Target, the double-stranded RNA-binding domain (DRBM) of ribonuclease 3 from Bartonella bacilliformis: DAKTELQEWAHTQNGVQPQYRVIKRCGLDHDPVFVVEVSVPGFVSEVGEGGSKRHAERAAAEKILRREGM

Starting binder, a nanobody (VHH): EVQLVESGGGLVQPGGSLRLSCAASGFSISDNLMSWVRQAPGKGLEWIGRIDVEGDTDYNPSLKSLVTISRDNSKNTLYLQMNSLRAEDTATYYCARALGYGGPYYYGYMSYWGQGTTVTVSS

In silico complex, binder last:
């Protein structure tokens, strides 16, 4: 799971934790789109999208992991 | 048309409190991360804090004891409560849409800004 992998990676970097924030909600009420930011202190944040908060969080975590060579 | 209008600034004595307002139109603040930043005369921008879509707040650690961000979604209005004001809090205060995480790595994030409201802390 990308969120779990990111948590482990962040811990190895400086004992930090990833933080997730919903930065935008759009789309239709019955078909929403969530945009989530993931932040790791000391590193550039990433943004992911999904039809649920959980899906958007995973997408954001995957982007940081890919960027960092994981 | 997207608009952010800050208000509530003015002259306040040291030790005083002030609540700033940011009225939004053209979009819903409940669907967007909202931030407060300030700029003291002759200085760069300083991030104050933010409130996300779910209502969770995050603050600049150096200001956390002095400020509180809240919102009233029915009025589409964002608030900044400031307490124990000092001369160094003299600045123009701005609200903004979609400034991301407020660490030093994130100020380049795309956002829309208000015109600002000026707070002067002086005896």
């Amino acid at each position: 799971d990308a969120k779990t992998e990111l948590q482990e990676w962040a811990h190895t970097q400086n004992g930090v934790q990833p933080q997730y924030r919903v930065i935008k909600r759009c789309g239709l009420d019955h078909d929403p789109v969530f945009v989530v930011e993931v932040s790791v202190p000391g590193f550039v944040s990433e943004v992911g999208e999904g039809g649920s908060k959980r899906h958007a969080e995973r997408a954001a975590a995957e982007k940081i992991l890919r960027r960092e060579g994981m | 048309e997207v608009q952010l209008v800050e208000s509530g600034g003015g002259l306040v004595q040291p030790g005083g409190s002030l609540r700033l307002s940011c009225a939004a139109s053209g979009f819903s603040i409940s669907d967007n991360l909202m931030s407060w930043v300030r700029q003291a005369p002759g200085k760069g921008l300083e991030w104050i804090g933010r409130i996300d879509v779910e209502g969770d707040t995050d603050y600049n650690p150096s200001l956390k004891s002095l400020v509180t961000i809240s919102r009233d979604n029915s009025k589409n209005t964002l608030y900044l409560q400031m307490n124990s004001l000092r001369a160094e809090d003299t600045a123009t205060y701005y609200c903004a849409r979609a400034l991301g995480y407020g660490g030093p790595y994130y100020y380049g994030y795309m956002s829309y800004w208000g015109q600002g409201t000026t707070v002067t802390v002086s005896s």

The site lies mainly on the target's β-sheet, along the strand from R21 to R25. Binder D31 and L33 in CDR1 and V53 in CDR2 form backbone hydrogen bonds with target R25, I23 and V22, respectively. Salt bridges link binder D31 to target R25, binder R50 to target E37, and binder E54 to K53 on a target helix. CDR3 meets the target at E37 and S45.

Residues are numbered sequentially along each chain, without an antibody numbering scheme, and all mutations are in the binder. Every structure and outcome here is a computed prediction, untested by experiment.

## Mutant 1: P104→Y

With P104→Y, predicted binding comes out far stronger than for the starting design. Neither proline nor tyrosine at this CDR3 position keeps a steady contact with the target, but nearby binder Y106 now rests against target I23 and V47. The benefit may therefore be indirect: removing proline's backbone constraint could let the loop seat Y106 on the sheet. This mutant becomes the current lead.

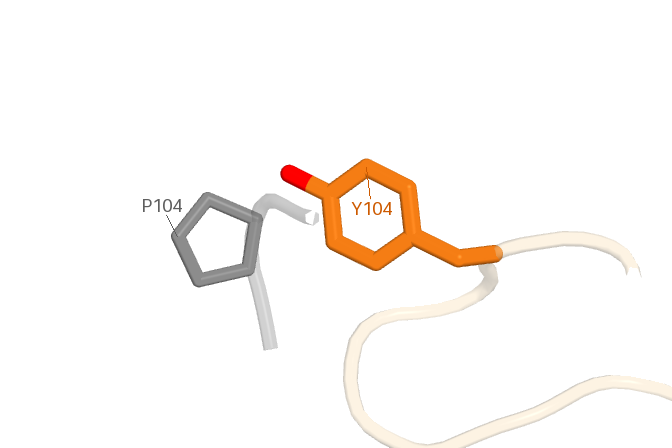
P104→Y, with the old binder laid onto the new pose, the old side chain gray and the new one orange; target residues, blue in the close-ups, are too distant to appear here. In every panel, a dashed line is a polar contact in that particular model; the text follows the consensus of the predictions, so the two can differ.

## Mutant 2: Y101→G

Predicted affinity after Y101→G is greatly reduced, and the current lead stands. In the lead, this CDR3 tyrosine only grazes target E37. The glycine makes a backbone hydrogen bond to E37, and binder G103 gains one to target S45, but the pose shifts and binder Y106 loses its hydrogen bond to E37 and its packing against target V47. The new bonds apparently do not compensate.

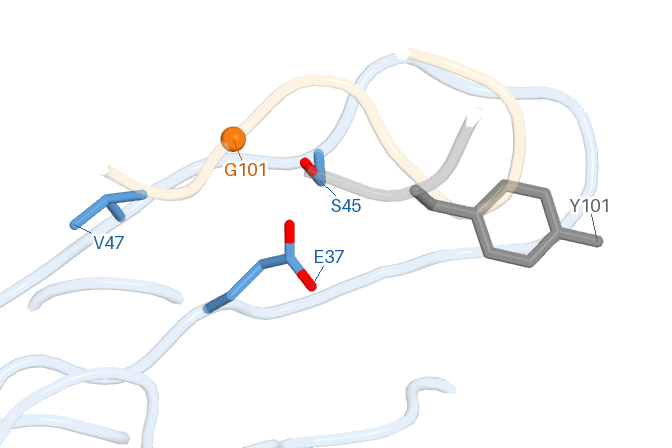
Y101→G near target E37, S45 and V47, with the old binder laid onto the new pose.

## Mutant 3: V53→D and Y109→R

The pair V53→D and Y109→R is predicted to make a far worse binder than the current lead and is dropped. Binder V53 lies against target V22 through R25, while Y109 in CDR3 contacts target V35 and hydrogen-bonds to target E49. The mutant cannot be placed reliably. Both mutations put a charge where an uncharged side chain packs, so either could be responsible.

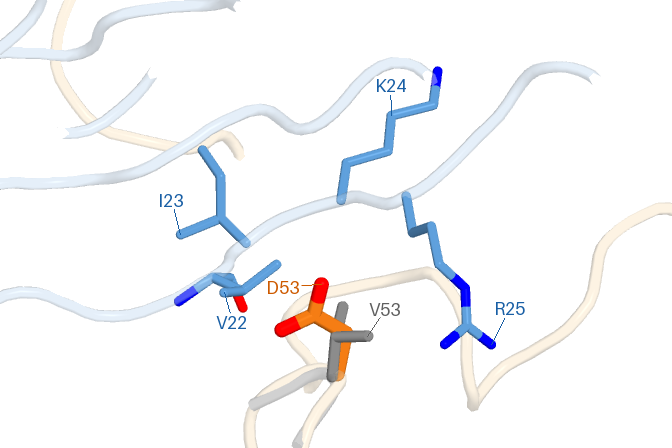
V53→D laid onto the earlier pose, beside target V22, I23, K24 and R25.

## Mutant 4: S30→Y and V53→Y

In the variant with S30→Y and V53→Y, modelled binding is far weaker than in the current lead. Binder S30 in CDR1 only brushes target R25, whereas V53 fits closely against the strand. No dependable pose emerges. A tyrosine at 53 may be too bulky to preserve the backbone pairing with target V22, though its effect cannot be separated from that of S30→Y.

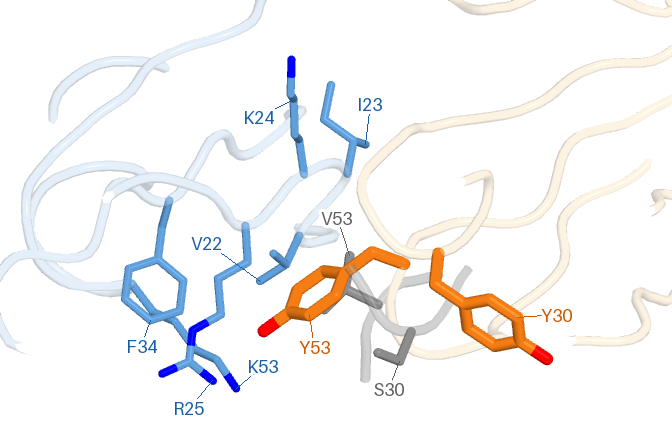
S30→Y and V53→Y with target V22 through R25, F34 and K53.

## Mutant 5: E54→A

According to the model, E54→A likely diminishes binding by a wide margin. The CDR2 glutamate lies against target V22 and K53 and forms a salt bridge with that lysine. Alanine has neither the reach nor the charge to do so, which plausibly explains why the binder's placement becomes uncertain. The current lead keeps E54.

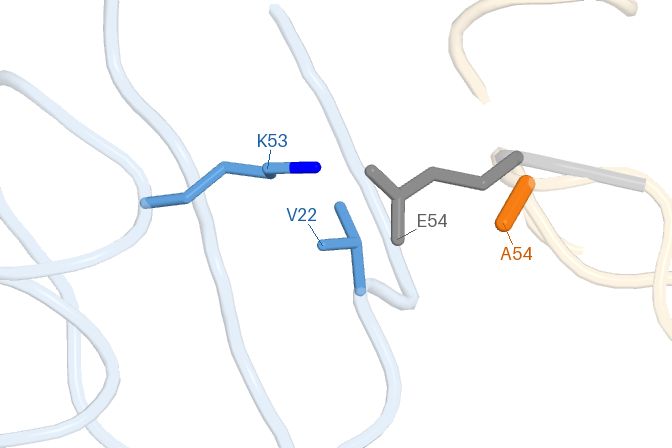
E54→A with target V22 and K53.

## Mutant 6: Y106→W

With Y106→W, computed binding comes out much weaker than for the current lead. The CDR3 tyrosine covers target I23, E37 and V47 and hydrogen-bonds to E37, while the mutant has no well-defined pose. Tryptophan is larger and lacks the hydroxyl, suggesting that an aromatic ring alone is not enough for this patch.

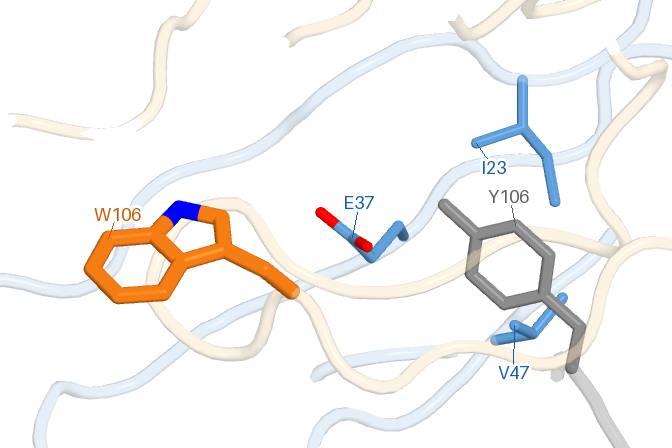
Y106→W laid onto the earlier pose, beside target I23, E37 and V47.

## Mutant 7: N32→W and V53→E

Expected affinity after N32→W and V53→E falls far below that of the current lead. Binder N32 in CDR1 lightly touches target I23 and K24, on the stretch that binder V53 also covers. The model cannot settle on a complex for the mutant. Bulk at 32 or charge at 53 could each disturb the pairing with this strand.

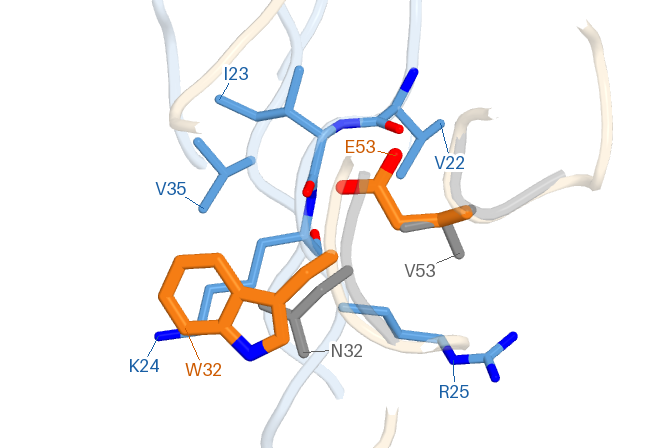
N32→W and V53→E laid onto the earlier pose, beside target V22 through R25 and V35.

## Mutant 8: L33→E

L33→E is predicted to give a much worse binder than the current lead. This CDR1 leucine engages target I23 through both backbone hydrogen bonding and side-chain packing. With glutamate there is no reliable pose, probably because a carboxylate is costly to bury against isoleucine.

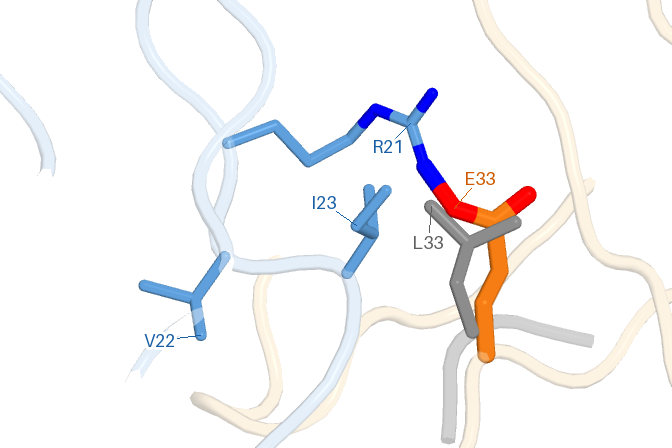
L33→E with target R21, V22 and I23.

## Mutant 9: D52→E

In the D52→E variant, the predicted association is far weaker than in the current lead. The CDR2 aspartate sits against target R21 and forms a salt bridge with it. Glutamate keeps the charge, yet the binder can no longer be positioned with confidence. The extra methylene may misplace the carboxylate or disturb the loop next to binder V53.

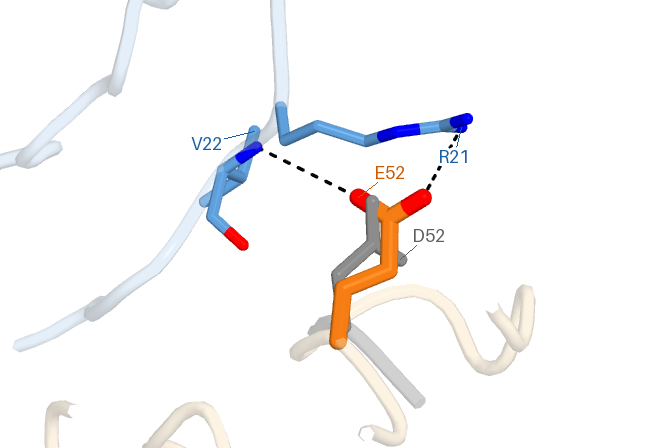
D52→E with target R21 and V22.

## Mutant 10: Y106→D

The model indicates that Y106→D likely weakens binding severely relative to the current lead. The pose shifts, and aspartate retains none of the tyrosine's contacts with target I23, E37 and V47. It is probably too short to span the patch and may be repelled by E37. Together with Y106→W, this points to a need for tyrosine's particular shape and hydrogen bonding.

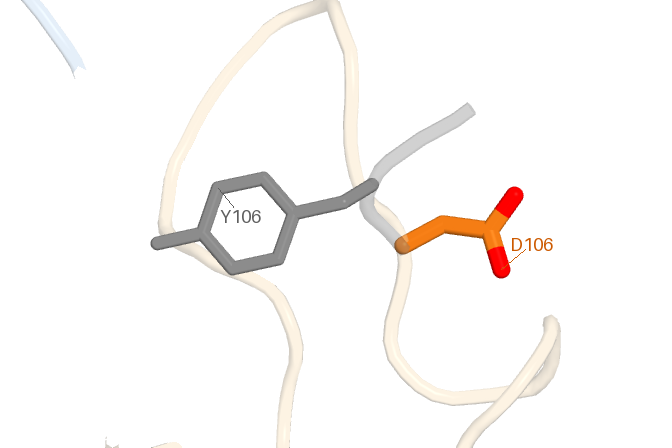
Y106→D, with the old binder laid onto the new pose and no target residue close enough to draw.

## Mutant 11: V53→Q

With V53→Q, predicted binding comes out far weaker than for the current lead. Valine's fit against target V22 through R25 gives way to an uncertain pose. This mutant shows that changing position 53 is enough by itself to cause a large loss. Aspartate, tyrosine, glutamate and glutamine are all more polar than valine, and most are larger, consistent with a preference for a compact hydrophobic side chain.

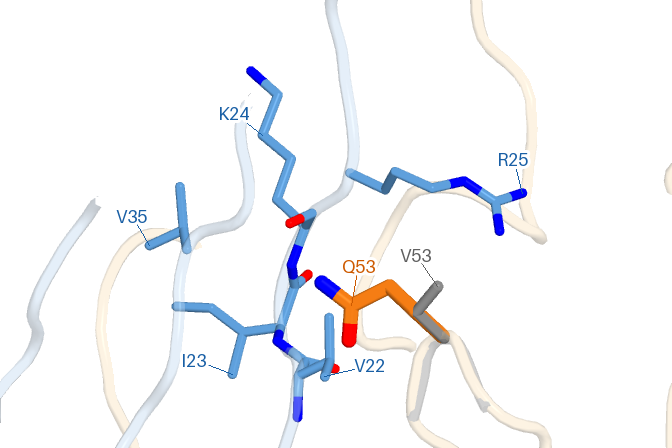
V53→Q laid onto the earlier pose, beside target V22 through R25 and V35.

## Mutant 12: D31→N

Modelled affinity after D31→N is sharply reduced. In the current lead, this CDR1 aspartate holds target R25 by a backbone hydrogen bond and a salt bridge. Asparagine is similar in size but neutral, and it yields no trustworthy pose, so the charge appears to matter.

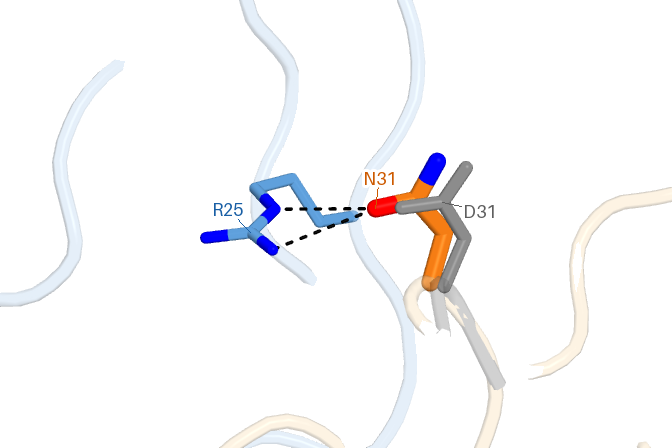
D31→N with target R25.

## Mutant 13: E54→W

E54→W makes what is expected to be a far worse binder than the current lead. Glutamate's contacts with target V22 and K53 have no clear replacement, as the complex is poorly defined. Since both small alanine and large tryptophan fare badly, the lost salt bridge is the simplest shared explanation.

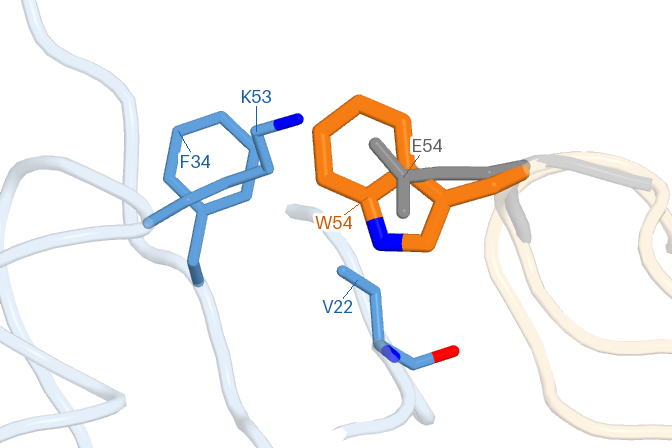
E54→W laid onto the earlier pose, beside target V22, F34 and K53.

## Mutant 14: D31→E

In the D31→E variant, computed binding is much weaker than in the current lead. Glutamate could in principle pair with target R25 as aspartate does, but no convincing pose is found. Read alongside D31→N, this suggests that the position needs both the charge and the short length of aspartate.

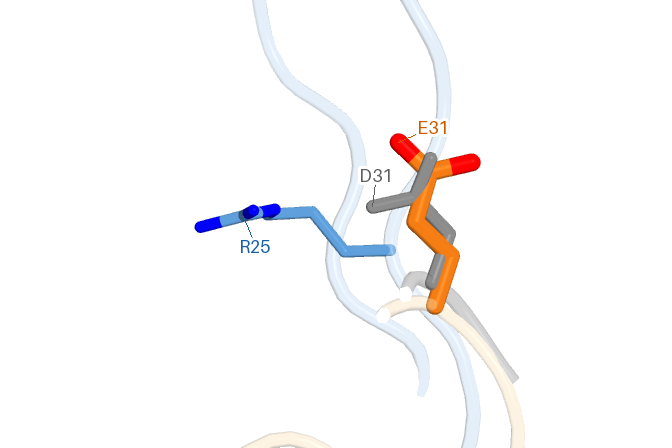
D31→E with target R25.

## Mutant 15: N32→L

By the model's account, N32→L likely leaves binding far below that of the current lead. Asparagine makes only glancing contact with target I23 and K24, yet the leucine mutant has no reliable placement. The contacts do not explain so large a loss. Asparagine may help shape CDR1 between binder D31 and L33, which would also fit the mutant containing N32→W.

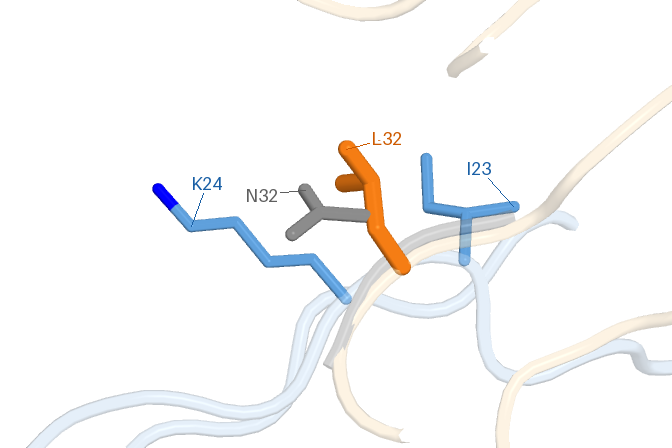
N32→L with target I23 and K24.

## Mutant 16: D56→Y and A98→G

With D56→Y and A98→G, predicted binding comes out stronger than for the current lead. Position 56 in CDR2 lies against target R21 before and after, while position 98 in CDR3 has no lasting target contact in either form. A tyrosine ring may give the arginine a broader surface to rest on, and glycine may ease the base of CDR3, but neither mutation can be credited alone. Both join P104→Y in the new current lead.

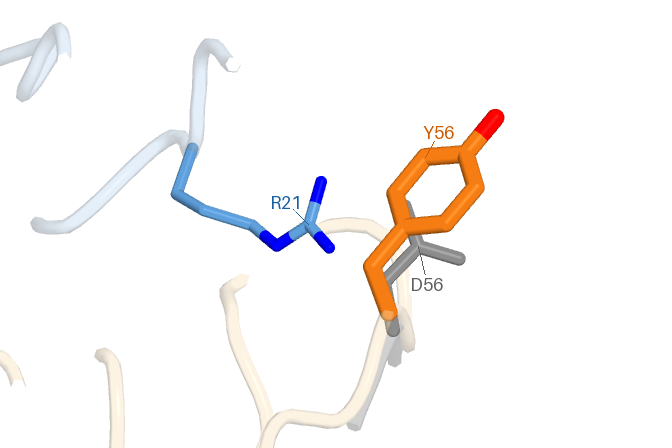
D56→Y with target R21.

## Mutant 17: S30→H and R50→K

Predicted affinity after S30→H and R50→K is greatly reduced, and neither is kept. Histidine adds a hydrogen bond to target R25 where serine has no steady contact. Lysine at CDR2 position 50 keeps the salt bridge with target E37 and avoids arginine's close approach to the like-charged target R21. These changes look favorable, so the contacts leave the loss unexplained.

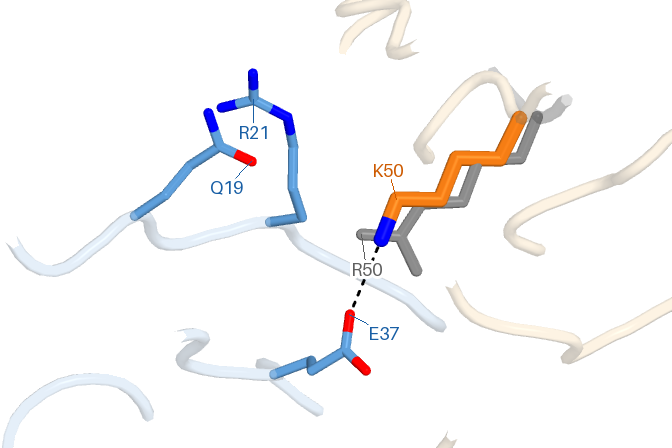
R50→K with target Q19, R21 and E37.

## Mutant 18: L33→G

L33→G is modelled as a far worse binder than the current lead. The backbone hydrogen bond with target I23 survives, but the side-chain packing against it disappears. As with L33→E, the likely cost is the loss of a hydrophobic partner for I23, and backbone pairing alone seems insufficient.

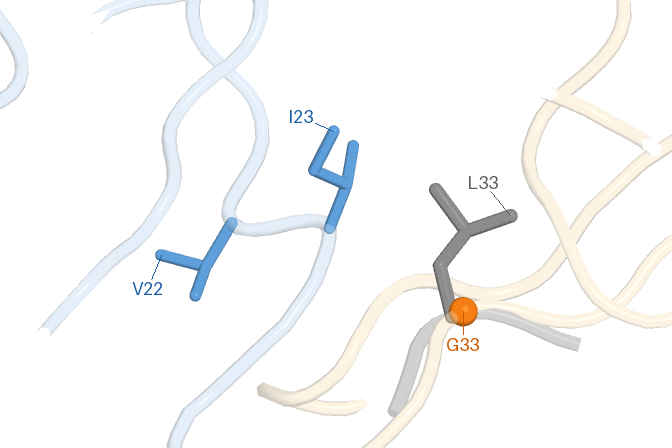
L33→G with target V22 and I23.

## Mutant 19: L33→F and Y56→F

In the variant with L33→F and Y56→F, predicted binding is far weaker than in the current lead. There, binder L33 meets target I23 and binder Y56 meets target R21, whereas the mutant's pose is unresolved. Phenylalanine may be too bulky at 33, or the hydroxyl may matter at 56, and the pair cannot distinguish these possibilities.

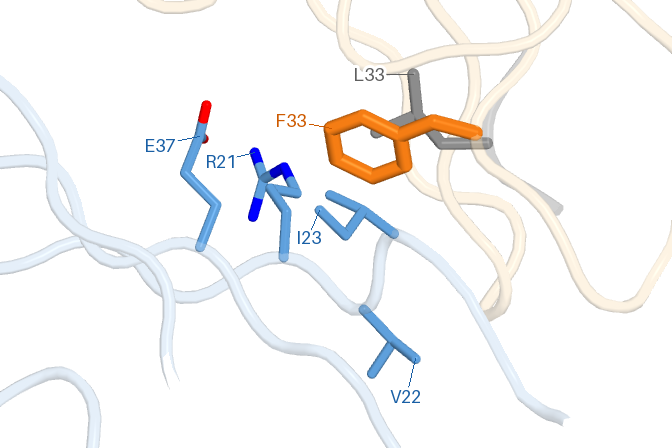
L33→F laid onto the earlier pose, beside target R21, V22, I23 and E37.

## The resulting design and what the target favors

The best design is mutant 16, which carries P104→Y, D56→Y and A98→G: EVQLVESGGGLVQPGGSLRLSCAASGFSISDNLMSWVRQAPGKGLEWIGRIDVEGYTDYNPSLKSLVTISRDNSKNTLYLQMNSLRAEDTATYYCARGLGYGGYYYYGYMSYWGQGTTVTVSS

It is predicted to bind far better than the starting design, with moderate confidence in the modelled interface.

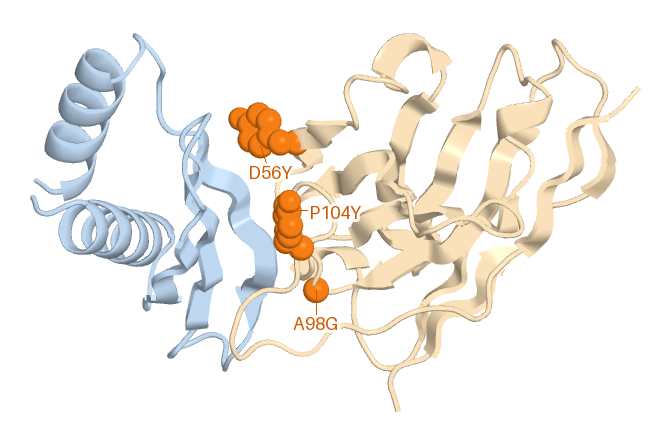
The whole final complex, with the target pale blue, the binder pale orange and the side chains that differ from the start as orange spheres.

The predictions favor a binder that pairs its backbone with target V22, I23 and R25 and covers that strand with closely fitting aliphatic side chains, leucine at 33 and valine at 53. Around this core they favor acidic residues facing the target's basic ones: aspartate at 31 by target R25, aspartate at 52 by target R21, and glutamate at 54 by target K53. Binder D31 keeps only its backbone bond in the final model, so its salt bridge is less certain. Binder Y56 and D58 also engage target R21, and binder R50 pairs with target E37.

Across the sheet, the favored arrangement has binder Y106 on target I23 and V47 with a hydrogen bond to E37, and binder Y109 on target V35 and V47 with a hydrogen bond to E49. Residues with little or no direct contact matter too: the model prefers binder N32, Y101 and Y104, perhaps for the loop shapes they support.

The predictions argue against polar side chains at binder positions 33 and 53, removing the side chain at 33, neutralizing 31 or 54, and even conservative-looking swaps such as aspartate to glutamate at 31 or 52 and tyrosine to tryptophan at 106. The predicted gains come from mutations that leave these core residues intact.